A tyrosine set among leucines marks a largely helical surface of Protein TusC from Buchnera aphidicola, the target of the antibody Fv variants compared here. All structures and effects on binding come from a structure prediction model, and none has been measured in a laboratory.

Target sequence: MKKSIAFFFSKGPYGNSITKEGLDILLSLSLTMKKISIFFIEDGIFQLLKSQKPEHVLLKNYVSAFKILPLYGVCDFFFCLKSAYERGFYNDKDFIVKGIFLKQKKINKKIRKFDIIFKW

Starting design: VH: QVQLVQSGAEVKKPGSSVKVSCKASGYTFSISFINWVRQAPGQGLEYLGIILLSSGPANYNEKFKGRVTITADKSTSTAYMELSSLRSEDTAVYYCAREIIPFDGPNLLLEVWGQGTMVTVSS VL: DVVMTQSPLSLPVTLGQPASISCRSSQSFDPELATAVIYWFQQRPGQSPRRLIYQLSNRDSGVPDRFSGSGSGTDFTLKISRVEAEDVGVYYCMQHLNRQWTFGQGTKLEIK

Predicted starting complex, target first:
Amino acid sequence: MKKSIAFFFSKGPYGNSITKEGLDILLSLSLTMKKISIFFIEDGIFQLLKSQKPEHVLLKNYVSAFKILPLYGVCDFFFCLKSAYERGFYNDKDFIVKGIFLKQKKINKKIRKFDIIFKW
Amino acid sequence: QVQLVQSGAEVKKPGSSVKVSCKASGYTFSISFINWVRQAPGQGLEYLGIILLSSGPANYNEKFKGRVTITADKSTSTAYMELSSLRSEDTAVYYCAREIIPFDGPNLLLEVWGQGTMVTVSS
Amino acid sequence: DVVMTQSPLSLPVTLGQPASISCRSSQSFDPELATAVIYWFQQRPGQSPRRLIYQLSNRDSGVPDRFSGSGSGTDFTLKISRVEAEDVGVYYCMQHLNRQWTFGQGTKLEIK
């Protein structure tokens, strides 16, 4: 039986290798799992921003890997509404993927439906 | 130089196994998938399965579940496809195809195919 | 279990004339998902397949602008505006959903 996974990004993409390792794990799991949903909370909101600065080219390539996730059955992207609001983001136009903004109460309710929770 | 080089042609007897290799070069700082596809003579393309070059579990076309094993060795950037309990209907050209997300190059979703490996199953 | 059905299976065309290949899926794709998952491949005689169109309508690197892809729902189309001799081969549509590639049967394009 295949399992469902909620995958949380809570840290920004900058200055660490955790994002690449998280993407490798996420994509490897996507090959065998029934459903993977990705949640962006806290500074994780910054993972999917469209980059405007040249010094972020290598980091942009990391973040752009998220754009291929729908090909591998990872289509559900959720943004914490509070985290996004506190950081000045109100809709997905600033991001490289489409997603749904959720209040914390809704996030808490959704995560109970998953078999496995990862946090990065 | 992005290349995907497969092992050479094989002639096999029914009931045996074959293992085809697929060595990737270029884009070493990347996320790469290796897909396996076969084509019987005069027929269309048929999907076998997929794996990451960084290794991990493979995903298979259910038609071949139990007979196909896909593996990867990240230290050599090589993927392998093994098909067991061979039948004459398994005679085909076997292709690997690499999908690449390069982290140190242009932001592209690249795709490269191997040259194909003819596997002939005959008595 | 998505089935991709191509028509025609054989397509003789006069040099310089347009060609059109249809691909129908057994299930409808959400509009945004269809954009992500529909691909077209070309296989010239004696060669490995090569990707022509990815994600419905994007031409791959080195693909001439006479090739275009379009469609929605269950119906997808590859068009060649002016067929050239080098276009001879077999064309496959493919859906790339949930870690699975599902190919159409192929359309053999020939010059009359």

Numbering is sequential along each chain. Antibody residues are labelled heavy-chain or light-chain, and unlabelled residues, such as that tyrosine, Y72, belong to the target.

## Step 1

With heavy-chain P102N, predicted binding is essentially unchanged. Proline and asparagine alike only graze N61 from this position in CDR-H3. A hydrogen bond appears elsewhere, between heavy-chain S54 and D24, without evident benefit, and the starting design remains the running best.

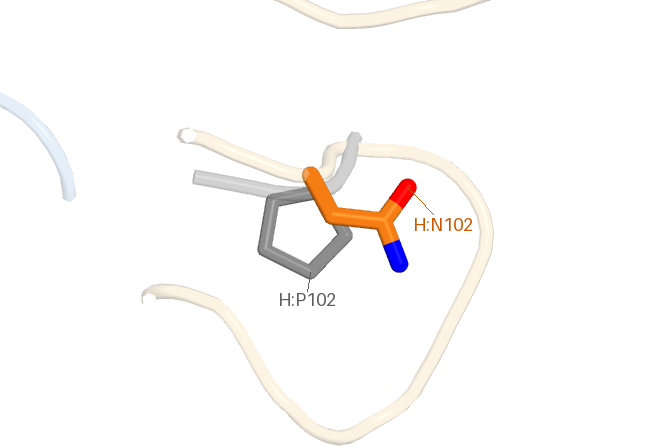
Heavy-chain P102N, with the old side chain gray and the new one orange; target residues, otherwise blue, are too distant to be drawn. Each close-up shows one of several predicted models, with close polar atoms joined by dashes; only those that persist from model to model count as bonds in the text.

## Step 2

Heavy-chain E99D + light-chain E32D + light-chain N98G is expected to be a weaker binder. Beforehand, heavy-chain E99 hydrogen-bonds to Y72, light-chain E32 forms a salt bridge with K98, and light-chain N98 skims L71, Y72 and G73. The shorter aspartates might fall short of their partners, but the variant cannot be placed reliably on the target, so the cause is uncertain. The swaps are dropped.

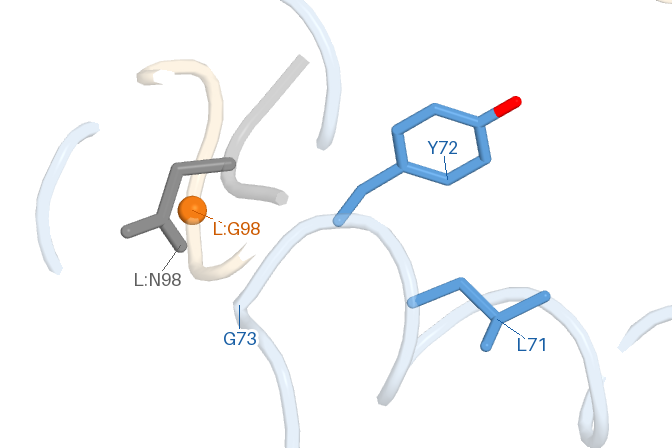
Light-chain N98G beside target L71, Y72 and G73.

## Step 3

Heavy-chain P57A is expected to give a stronger binder and becomes the running best. In CDR-H2, the proline rests against T32, whereas alanine lies against S28 and L31. Nearby, heavy-chain S55 gains a hydrogen bond to S28. Removing the rigid ring plausibly lets the loop settle along this helix.

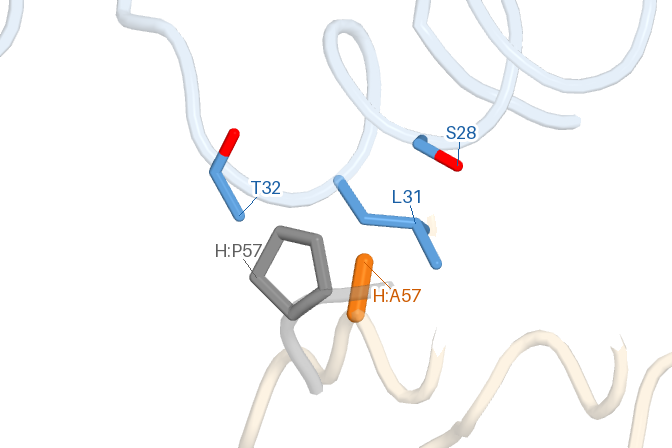
Heavy-chain P57A with target S28, L31 and T32.

## Step 4

A stronger binder is expected from light-chain A36I, which is carried forward. The CDR-L1 alanine scarcely reaches L71, while the larger, branched isoleucine meets the nonpolar ring of P70. Light-chain L97 also comes against P70, and light-chain N98 forms a main-chain hydrogen bond with it, suggesting that the added bulk helps seat CDR-L3 as well.

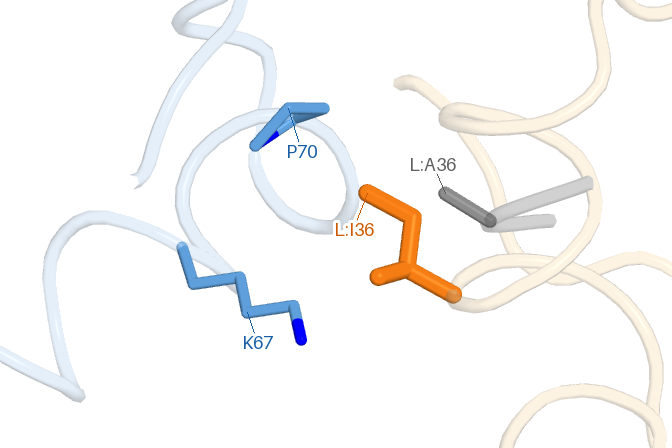
Light-chain A36I near target K67 and P70.

## Step 5

Light-chain F29Y makes no appreciable difference to predicted binding and is not kept. Neither aromatic ring holds a lasting contact with the target from this CDR-L1 position, so the added hydroxyl apparently finds no partner there.

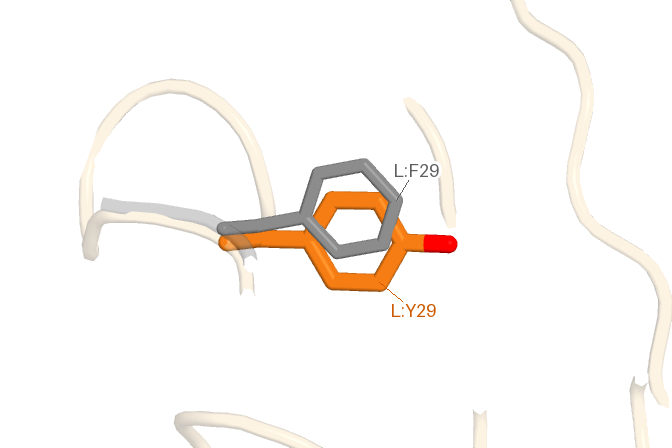
Light-chain F29Y, with no target residue near enough to show.

## Step 6

Heavy-chain S30G + heavy-chain D104T + light-chain D30G is expected to bind about as well as the running best, which stays in place. The glycines give up a backbone hydrogen bond between heavy-chain S30 and K20 and a salt bridge between light-chain D30 and K98. Heavy-chain position 104 remains on the fringe near N61, and heavy-chain F29 leaves L58. The lost contacts may be worth little, as is common for exposed polar pairs, although the swaps could also offset one another.

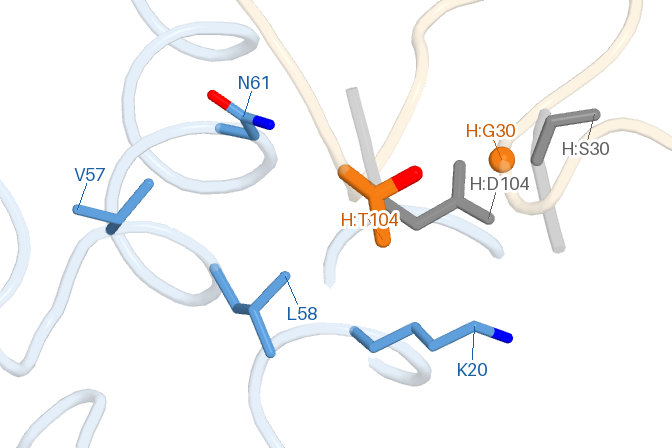
Heavy-chain D104T + heavy-chain S30G with target K20, V57, L58 and N61.

## Step 7

Light-chain H96L is expected to be a much weaker binder and is discarded. The CDR-L3 histidine lies against both L71 and Y72, but leucine retains only L71. The heavy chain loosens too: heavy-chain N59 loses its hydrogen bond to the L31 backbone, and heavy-chain F29 and I31 part from target L58 and D24, respectively. A new bond from light-chain R99 to the Y72 backbone does not compensate. Hydrophobicity alone seems a poor substitute for the shape and polarity of the imidazole ring.

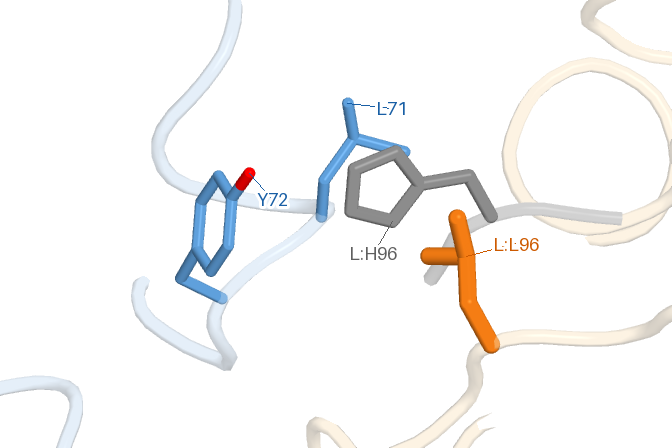
Light-chain H96L beside target L71 and Y72.

## Step 8

A weaker binder is expected from heavy-chain L109W + light-chain Y39F + light-chain N98M, so the running best stands. The tryptophan keeps leucine's contact with I68 and adds L71, which the phenylalanine also engages more fully. The methionine reaches G73 and retains the main-chain bond to L71, but not that to P70. Elsewhere, light-chain E32 pairs with K98, while heavy-chain contacts with target D24 and S64 disappear. Extra bulk around L71 may displace the heavy chain, though no single swap can be blamed.

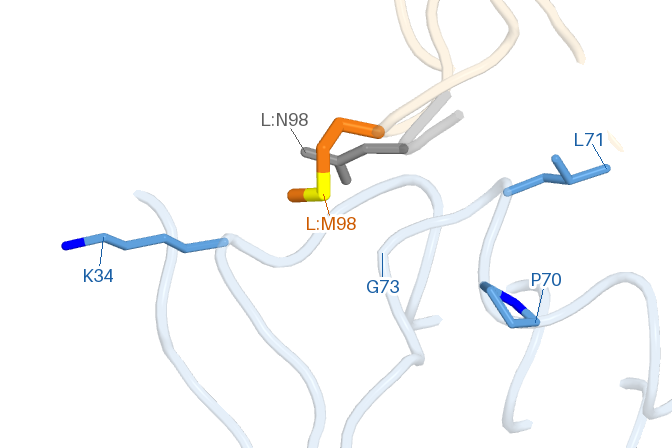
Light-chain N98M among target K34, P70, L71 and G73.

## Step 9

Predicted binding holds level with light-chain T35K, which is not retained. Neither threonine nor lysine consistently touches the target from this part of CDR-L1, which probably explains why the added charge matters little.

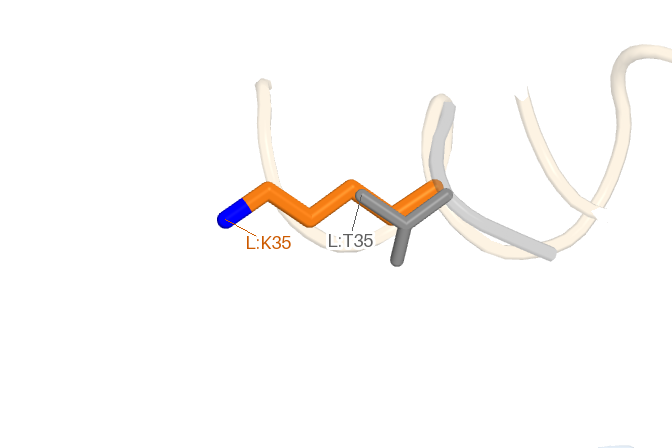
Light-chain T35K, with no target residue within drawing range.

## Step 10

Heavy-chain S30G + heavy-chain P102V + heavy-chain P106D is expected to be a stronger binder, and all three swaps enter the running best. The contacts do not explain the gain. Backbone hydrogen bonds are lost from heavy-chain position 30 to K20 and from heavy-chain positions 102 and 105 to N61, and heavy-chain F29 leaves L58. Heavy-chain position 106 has no stable target contact before or after. Replacing two prolines might relax CDR-H3, but the contribution of each swap is unresolved.

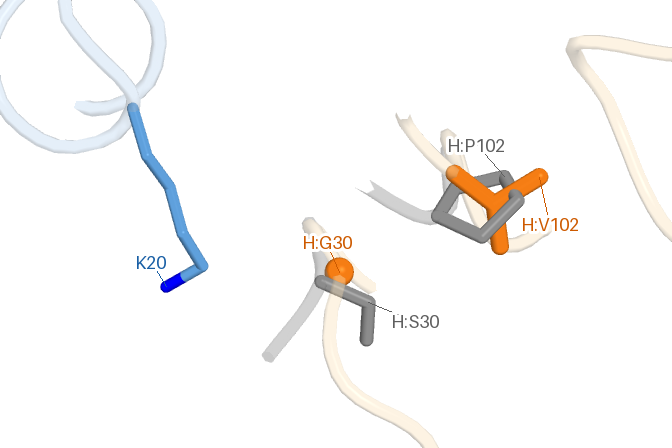
Heavy-chain S30G + heavy-chain P102V with target K20.

## Step 11

Heavy-chain D104T + light-chain D30P + light-chain T35K leaves expected binding much as it was, and the running best is unaltered. Heavy-chain position 104 and light-chain position 35 remain without regular target partners. The proline removes the salt bridge to K98, while light-chain E32 comes against that lysine. As in step 6, the bridge appears dispensable.

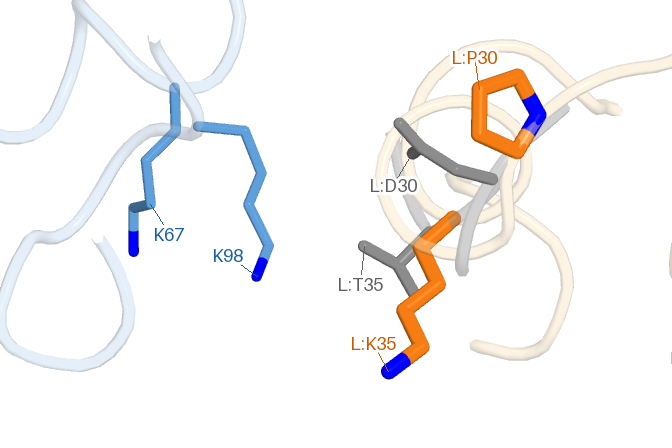
Light-chain D30P + light-chain T35K near target K67 and K98.

## Step 12

Light-chain I36A + light-chain H96R + light-chain N98D is expected to yield a weaker binder and is set aside. Alanine surrenders the isoleucine's packing against K67 and P70. Arginine still touches L71 but lacks the histidine's hydrogen bond to that backbone and its contact with Y72. Aspartate reaches G73 and keeps the main-chain bond to P70, losing the one to L71. Other residues add packing around P70, L71 and Y72, apparently too little to make up the difference. The result fits steps 4 and 7, though it cannot be divided among the swaps.

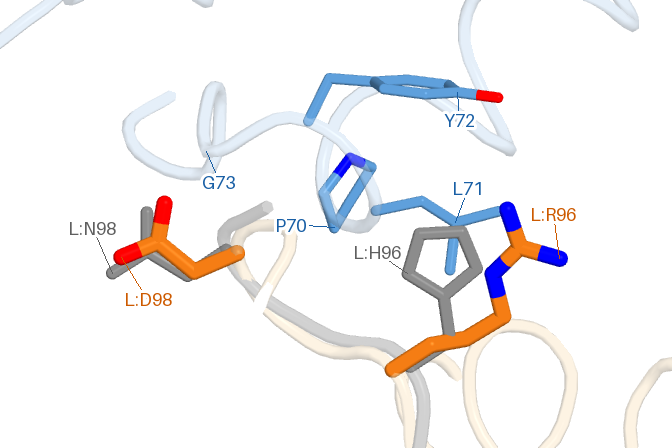
Light-chain N98D + light-chain H96R with target P70, L71, Y72 and G73.

## Step 13

Light-chain F29Y, now applied to the design from step 10, is expected to bind comparably and is left out. Neither residue engages the target in a sustained way. Light-chain H96 loses its hydrogen bond to the L71 backbone, hinting that this bond is not the histidine's main contribution.

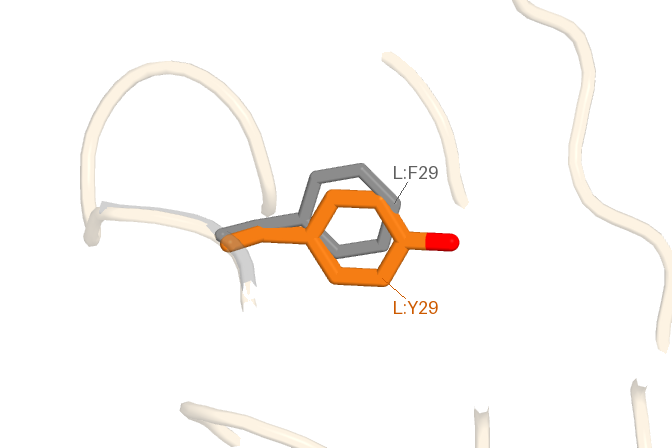
Light-chain F29Y, too far from the target for any of its residues to appear.

## Step 14

With heavy-chain I31S + heavy-chain A58Y + light-chain H96Y, the design is expected to be a weaker binder and is not adopted. The CDR-H1 isoleucine spans K20, L23, D24 and L27, whereas serine offers only a hydrogen bond to D24. Heavy-chain position 58 merely brushes L31 and T32 with either side chain. Tyrosine at light-chain position 96 keeps its packing with L71 but, like leucine and arginine, misses Y72. Heavy-chain S54 also loses its bond to D24, and heavy-chain N59 its packing against L31. Poorer coverage of either helix could underlie the decline.

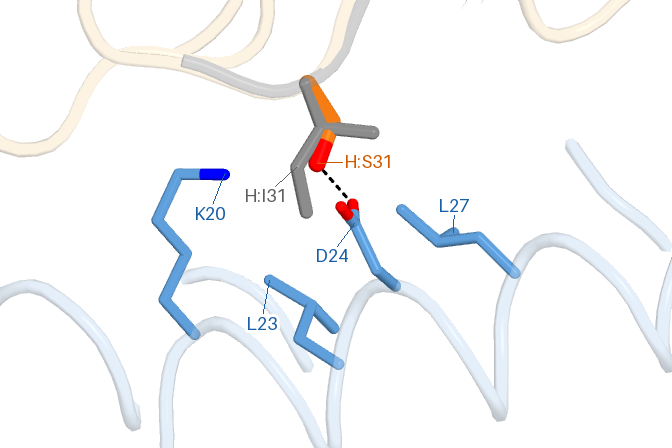
Heavy-chain I31S facing target K20, L23, D24 and L27.

## Final design and target preferences

The best design overall is that of step 10, which is expected to be a far stronger binder than the start. It carries heavy-chain S30G + P57A + P102V + P106D and light-chain A36I.

Final sequence: VH: QVQLVQSGAEVKKPGSSVKVSCKASGYTFGISFINWVRQAPGQGLEYLGIILLSSGAANYNEKFKGRVTITADKSTSTAYMELSSLRSEDTAVYYCAREIIVFDGDNLLLEVWGQGTMVTVSS VL: DVVMTQSPLSLPVTLGQPASISCRSSQSFDPELATIVIYWFQQRPGQSPRRLIYQLSNRDSGVPDRFSGSGSGTDFTLKISRVEAEDVGVYYCMQHLNRQWTFGQGTKLEIK

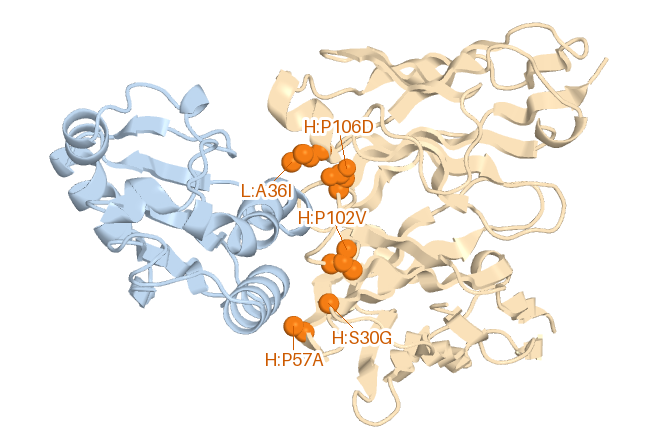
The whole final complex, with the target pale blue, the binder pale orange and side chains that differ from the start as orange spheres.

The predictions favor a binder that surrounds Y72, with histidine at light-chain 96, nonpolar packing from heavy-chain F33 and I50, and a hydrogen bond from heavy-chain E99. Beside it, they favor a branched hydrophobic residue at light-chain 36 against P70, while light-chain N98 and R99 bond to the target backbone. The helix from K20 to L31 suits nonpolar heavy-chain I31, L52 and F103, a small alanine at heavy-chain 57, and serines at heavy-chain 54 and 55 to bond with D24 and S28.

The clearest things to avoid are replacing light-chain H96, shrinking light-chain I36 to alanine and placing proline at heavy-chain 57. Combined swaps also caution against crowding L71 or shortening heavy-chain I31 or E99, whereas the salt bridge from light-chain D30 to target K98 appears optional.